# Fitting a nanobody to the helices and N-terminal loop of SAS1032

This site on SAS1032, a UPF0223 protein from Staphylococcus aureus, poses a mixed chemical problem. Its helices display hydrophobic side chains among polar and charged ones, and beside them runs a loop bearing tyrosines and glutamates. A binder must cover the greasy surface while compensating polar groups for the water they lose. All structures and binding effects described here are computed estimates that have not been tested experimentally.

Target sequence: MEYEYPIDLDWSNEEMISVINFFNHVEKYYESGVTAGDFMGAYKRFKEIVPAKAEEKQIFNTFEKSSGYNSYKAVQDVKTHSEEQRVTAKK

Starting nanobody: QLQLVESGGGLVQAGGSMRLSCAASGSISDNIMGWHRQAPGKQRELVAAIASGATVYDDSVKGRFTISRDNTKNTVYLQMNSLKVEDTAVYYCARYVFRGGDPDTYWGQGTQVTVSS

Predicted structure:
């Protein structure tokens, strides 16, 4: 089943792709694993685009409703690892 | 160097359908891929993008265009239905490569789509 990424029409094309890249890393975290450094790099860029916590929470909730993936939990788990480690969602 | 080659463009009547293809010279399975278009005198703008799990579409094409990929053929497609004169543009395939937070974007040569009334 295909779902859509949450987007904001005020974002530039490049910002939209960077936000999609972050959510692609959340997907990989749940599906196959990610390198912590790559994930946190994508998240850092996402936070530059979406600095407000309230907006971040809304976008994360929207993505979870469509995908089933919890972006907040992914970020919190990956933060505890060194940048070279691979991290996969715990079952 | 990985190359992107678009094909499938041409002239089509309004209301018609067309499928664009973008063949890559190497693996694209790890990349977010996209289609952009540029009408005469306008900026190149995102039409659709696809990652591993999902897609995004510009509002003007949602419900009419479908982006898809076949990683075994290193190919990305854009199925365009219910075409309008306003869809007339050069369509470019894009590969986004992240070495930090923003992409380096690699473009194909473009394929002309002309929608006649």
């Amino acid at each position: 089943m295909e779902y859509e990424y949450p987007i904001d029409l005020d974002w530039s094309n490049e910002e939209m792709i960077s936000v999609i890249n972050f959510f692609n890393h959340v997907e990989k975290y749940y599906e196959s694993g990610v390198t912590a450094g790559d994930f946190m790099g994508a998240y850092k860029r996402f936070k530059e685009i979406v600095p407000a916590k309230a907006e971040e929470k809304q976008i994360f909730n929207t993505f979870e409703k469509s995908s089933g993936y919890n972006s907040y939990k992914a970020v919190q788990d990956v933060k505890t690892h060194s940048e070279e480690q691979r991290v996969t969602a715990k079952k | 160097q990985l190359q992107l080659v678009e094909s499938g463009g041409g002239l089509v009547q309004a209301g018609g359908s067309m499928r664009l293809s973008c063949a890559a010279s190497g693996s694209i399975s790890d990349n977010i891929m996209g289609w952009h278009r540029q009408a005469p005198g306008k900026q190149r703008e995102l039409v659709a993008a696809i990652a591993s799990g999902a897609t995004v579409y510009d509002d003007s094409v949602k419900g009419r265009f479908t982006i898809s990929r076949d990683n075994t053929k290193n190919t990305v497609y854009l199925q365009m239905n219910s075409l309008k004169v306003e869809d007339t543009a050069v369509y470019y395939c894009a590969r986004y490569v992240f070495r930090g937070g923003d992409p380096d974007t690699y473009w194909g040569q473009g394929t002309q789509v002309t929608v006649s009334s």

Residues are numbered sequentially along each chain, without an antibody numbering scheme. Initially, the binder's CDR2 lies along target Tyr3 to Tyr5, while binder Ile32, Leu46, Val56, Tyr96 and Phe98 meet the target helix carrying Ile17 and Ile20. Each mutant is built from and compared with the running best, beginning with this design.

## CDR2 and the helical face

For A54N/Y96W, the predicted effect is negative. Binder Asn54 adds a hydrogen bond to the backbone of target Tyr3, but its neighbor Thr55 loses its backbone pairing with target Tyr3 and Tyr5, possibly a poor exchange. Binder Trp96 touches target Ile17 as tyrosine does, so the larger ring finds no new partner.

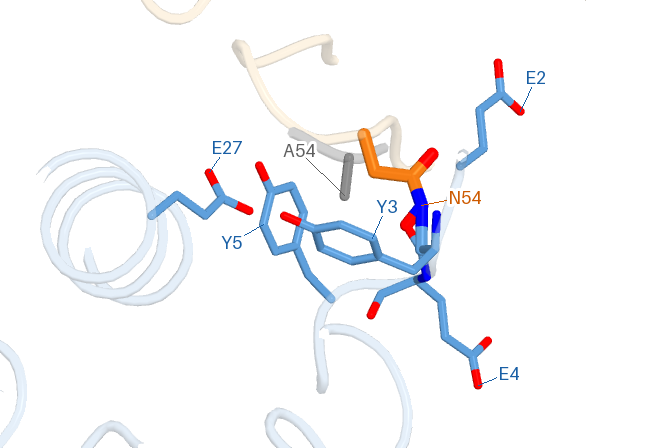
A54N beside target Glu2 to Tyr5, with the old side chain in gray, the new one in orange and target residues in blue. Here and below, any dashes link polar atoms that lie close in one sampled model; the discussion ignores those that don't recur across predictions.

S52G/P103A is predicted to be neutral, so the starting design stays. Binder residue 52 trades a hydrogen bond to target Asn24 for a backbone bond to target Tyr5, while binder Ala54 loses its own bond to that tyrosine. Binder Ala103 gives up proline's contacts with target Glu14 and Ile17, but binder Asp102 no longer sits near the like charge of Glu14. Gains and losses may cancel.

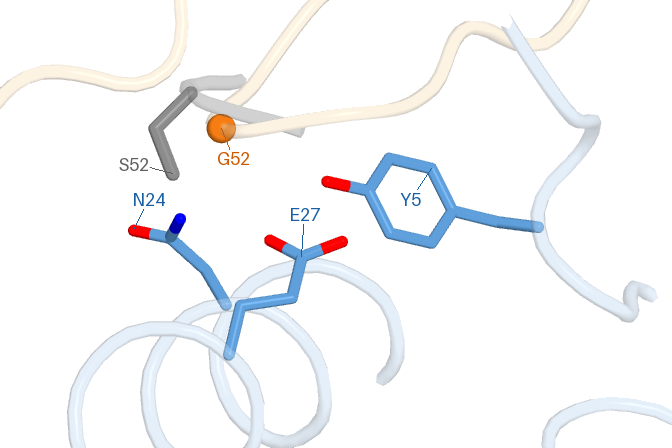
S52G with target Tyr5, Asn24 and Glu27.

The calculation disfavors S52L/A54K. Binder Leu52 rests against target Asn24 and Glu27, but its side chain cannot hydrogen-bond as serine's does. Binder Lys54 bonds to the backbone of target Glu2 and Tyr3, while binder Thr55 loses its pairing with Tyr3. Longer side chains here seem to disturb the fit between the backbones.

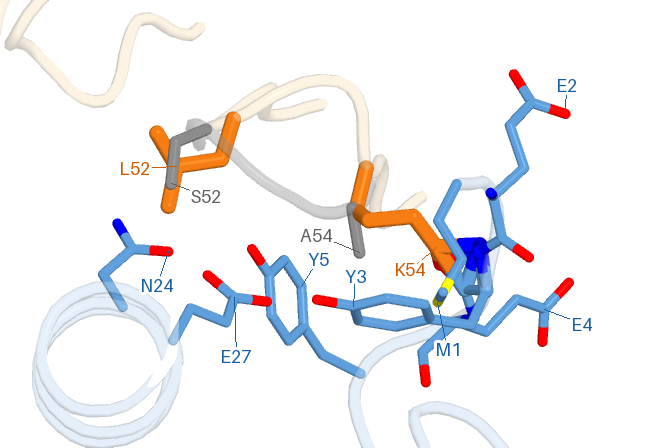
S52L and A54K with target Met1 to Tyr5, Asn24 and Glu27.

T55K/Y96I is predicted to be deleterious. Binder Lys55 forms a salt bridge with target Glu2, but the backbone pairing with target Tyr3 and Tyr5 disappears. Binder Ile96 keeps the contact with target Ile17. A charge pair that competes with water may be too little to repay the lost backbone bonds, though either replacement could contribute.

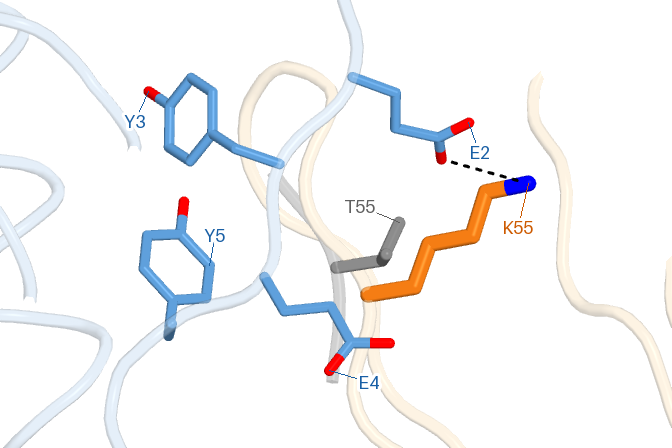
T55K alongside target Glu2, Tyr3, Glu4 and Tyr5.

## CDR3 and the CDR2 turn

With D102G/P103L, the predicted effect is negligible, and neither replacement is kept. Removing the binder's Asp102 side chain relieves a likely repulsion from target Glu14, but sacrifices a hydrogen bond to target Ser18 and a salt bridge to target Arg45. These changes plausibly offset each other. Binder Leu103 meets target Glu14 and Ile17, just as proline does.

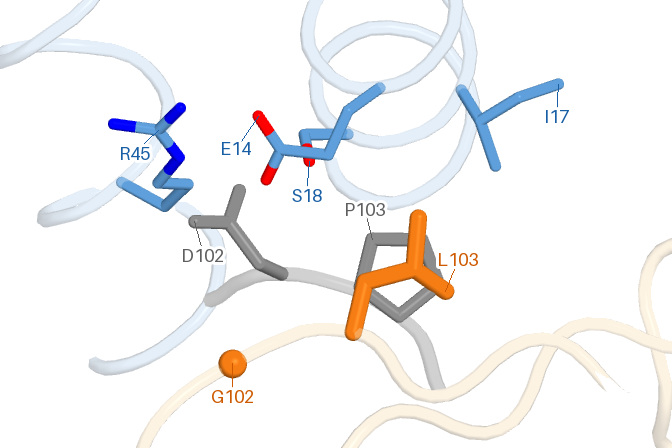
D102G and P103L with target Glu14, Ile17, Ser18 and Arg45.

G53W/Y57M is disfavored by the calculation. Where binder Gly53 only grazes the target, tryptophan reaches a broad patch that includes target Tyr5, Ile20, Phe23 and Asn24. However, the nanobody shifts, binder Ala51 leaves target Tyr5 and Asn24, and binder Ser52 loses its bond to Asn24. Binder Met57 makes no lasting contact. The new surface may come at the expense of the existing fit.

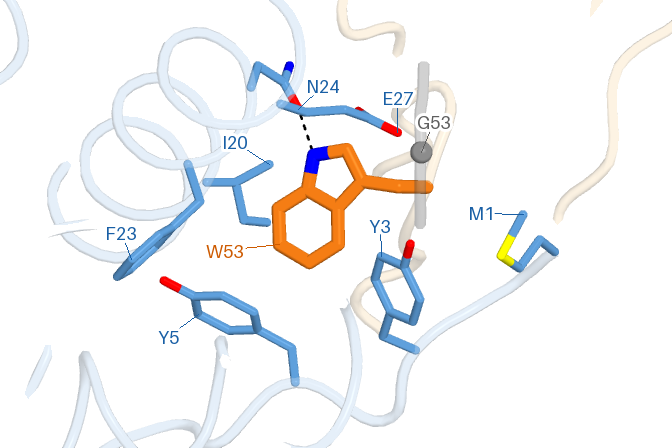
G53W among target Tyr3, Tyr5, Ile20, Phe23, Asn24 and Glu27.

The predicted effect of G101N/D102L is negative. Both new binder side chains lie against target Arg45, and Asn101 also meets target Gly41. Yet both positions lose their hydrogen bonds to target Ser18, and the salt bridge to Arg45 is gone. Since D102G/P103L loses those bonds with no net predicted penalty, they are an incomplete explanation. Placing leucine beside a charge, or the departure of binder Pro103 from target Ile17, may also matter.

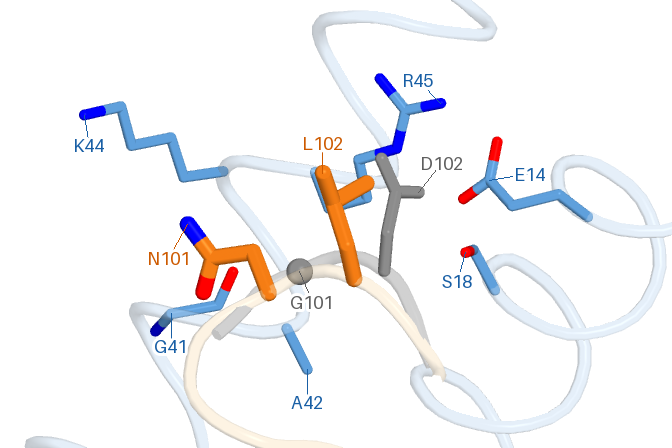
G101N and D102L with target Glu14, Ser18, Gly41 and Arg45.

## Around target Tyr5

N31D/A54G is predicted to be beneficial and becomes the running best. Binder residue 31 has no persistent target contact in either form. Binder Gly54 sheds alanine's packing against the target loop but keeps its backbone bond to Tyr5. Binder Gly53 now bonds to that tyrosine too, and binder Ser52 to target Glu27. Glycine adopts backbone angles that other residues find costly, which may help the turn settle, although a contribution from Asp31 cannot be excluded.

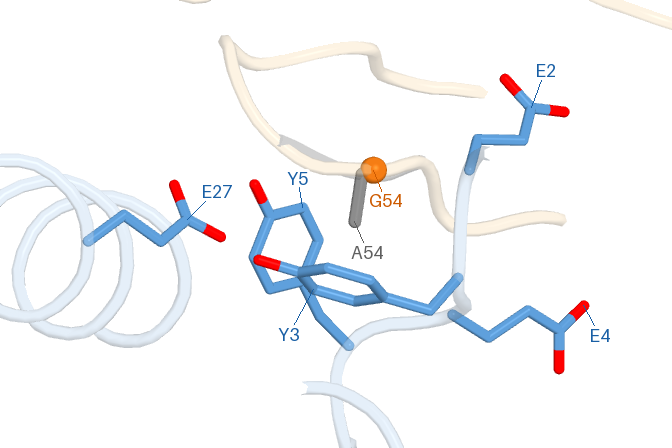
A54G with target Glu2 to Tyr5 and Glu27.

On this background, S52G/P103A is favored by the calculation and is carried forward. Binder Gly52 exchanges serine's bonds to target Asn24 and Glu27 for backbone bonds to target Tyr5 and Asn24. Binder Ala51 regains contact with Asn24, and binder Gly100 bonds to target Asn21, while Ala103 again lets go of the target.

The same pair was neutral earlier, when it cost binder residue 54 its bond to target Tyr5. Here that bond survives, suggesting that the glycines in the turn work together. A replacement's value can depend on its neighbors.

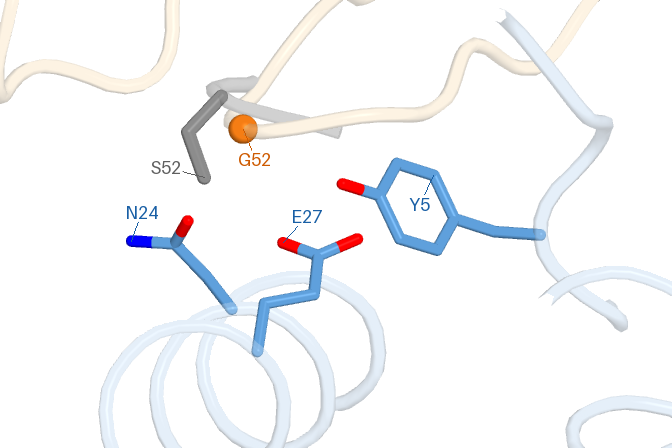
S52G shown with target Tyr5, Asn24 and Glu27.

For I50H/Y96M, the predicted effect is slightly negative. Binder His50 makes a hydrogen bond to target Glu2, which isoleucine only brushes, and binder Met96 retains contact with target Ile17. Meanwhile, binder Gly52 loses its bond to target Tyr5 and binder Ala51 parts from target Asn24. These losses may narrowly outweigh the new bond.

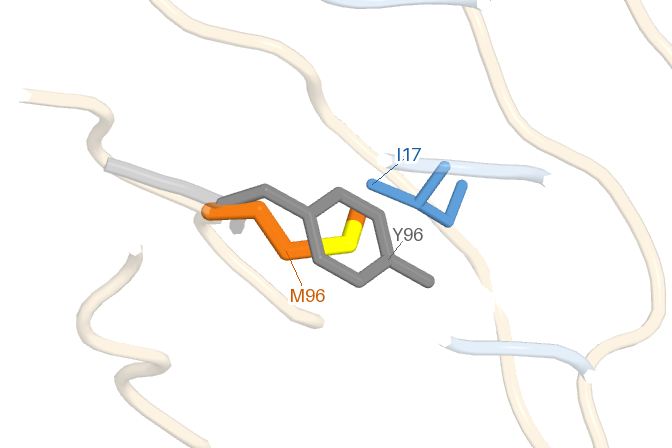
Y96M next to target Ile17.

The calculation strongly disfavors I32A/G54A. No reliable placement of the nanobody emerges, so there are no new contacts to interpret. Shortening binder Ile32 probably removes packing against target Ile20 and Asn21, and restoring a methyl group at binder position 54 may strain the turn. Their shares cannot be separated.

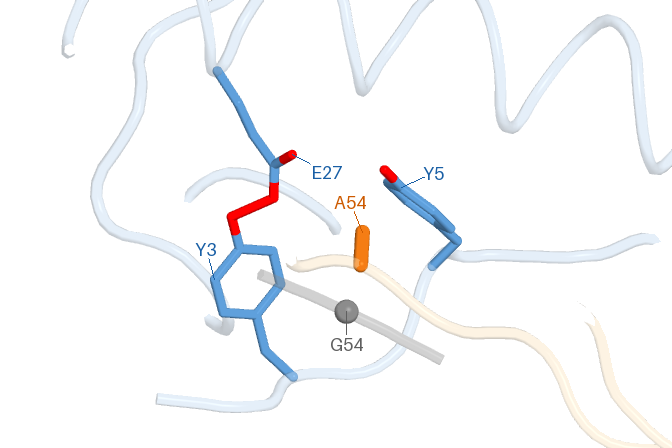
G54A with target Tyr3, Tyr5 and Glu27.

G54A/Y96F is predicted to be strongly deleterious. Binder Ala54 touches target Tyr3 and Tyr5 but lacks glycine's backbone bond, and binder Gly52 loses its bonds to target Tyr5 and Asn24. Binder Phe96 still meets target Ile17. Two large predicted losses now share G54A, which suggests that this version of the turn needs glycine there, although neither mutant isolates it.

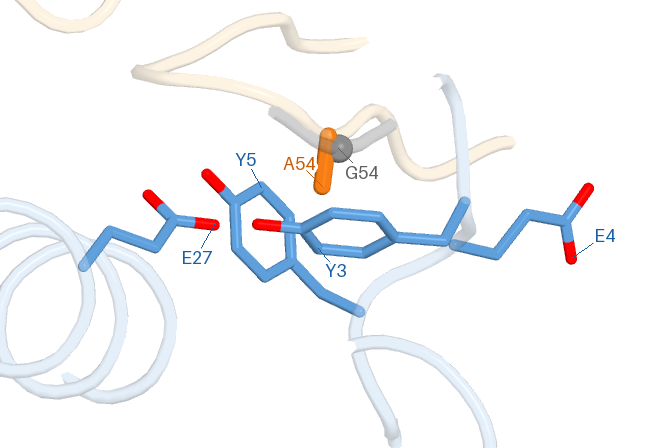
G54A beside target Tyr3, Glu4, Tyr5 and Glu27.

## Around target Ile20

V56S/G100N has a negative predicted effect. Binder Val56 nestles against target Ile7 and Ile20, whereas the smaller, polar serine scarcely reaches them, probably leaving hydrophobic surface poorly covered. Binder Asn100 loses glycine's backbone bond to target Asn21, and CDR2 also loses backbone bonds to target Tyr3 and Tyr5.

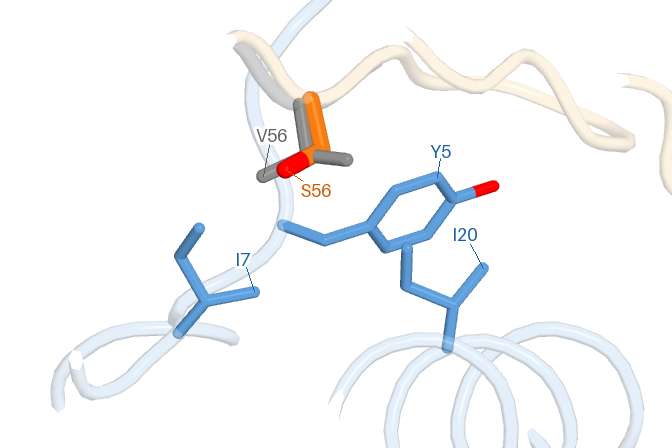
V56S with target Tyr5, Ile7 and Ile20.

I32V/G101P is predicted to be slightly beneficial, and both replacements are kept. Binder Val32 preserves the contacts with target Ile20 and Asn21 and adds Ile17. Binder Pro101 settles against target Gly41 and Arg45, which glycine only skims. Binder Asp30 and Gly52 gain backbone bonds to target Asn24 and Glu27 respectively, though binder Gly100 loses its bond to Asn21. A somewhat closer fit could explain the small gain.

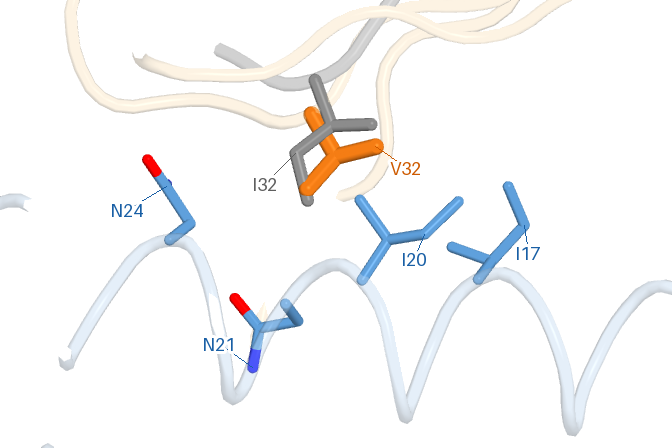
I32V with target Ile17, Ile20, Asn21 and Asn24.

## The interface as a whole

The best design overall carries N31D/I32V/S52G/A54G/G101P/P103A. The calculation strongly favors it over the start and models its interface with confidence.

Final sequence: QLQLVESGGGLVQAGGSMRLSCAASGSISDDVMGWHRQAPGKQRELVAAIAGGGTVYDDSVKGRFTISRDNTKNTVYLQMNSLKVEDTAVYYCARYVFRGPDADTYWGQGTQVTVSS

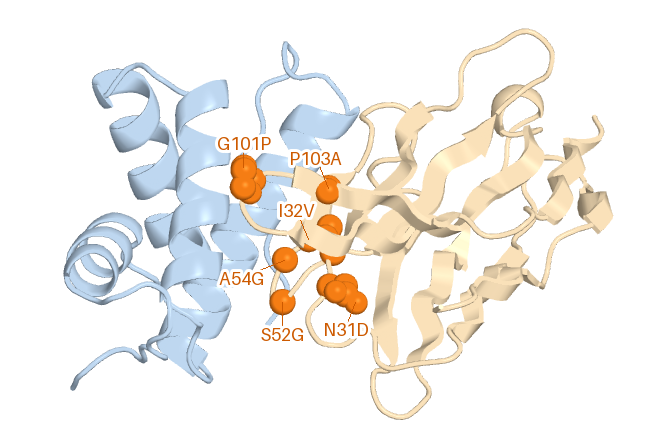
The final complex, with the target in pale blue, the binder in pale orange and side chains that differ from the start as orange spheres.

The predictions favor a binder whose CDR2 grips this target through backbone hydrogen bonds. Glycines at binder positions 52 to 54 together reach target Tyr3, Tyr5, Asn24 and Glu27, while binder Thr55 pairs with the target loop. Over the target helix carrying Ile17 and Ile20, they favor compact hydrophobic side chains at binder positions 32 and 56, supported by the unchanged Leu46, Tyr96 and Phe98. Binder Pro101 appears to suit the edge near target Gly41 and Arg45, and binder position 103 need not touch the target.

The features to avoid, judging from these paired replacements, are added bulk in the CDR2 turn, even alanine at position 54, and very small or polar side chains facing the target's isoleucines. New side-chain contacts are generally disfavored when they come at the cost of the backbone bonds between CDR2 and the target loop.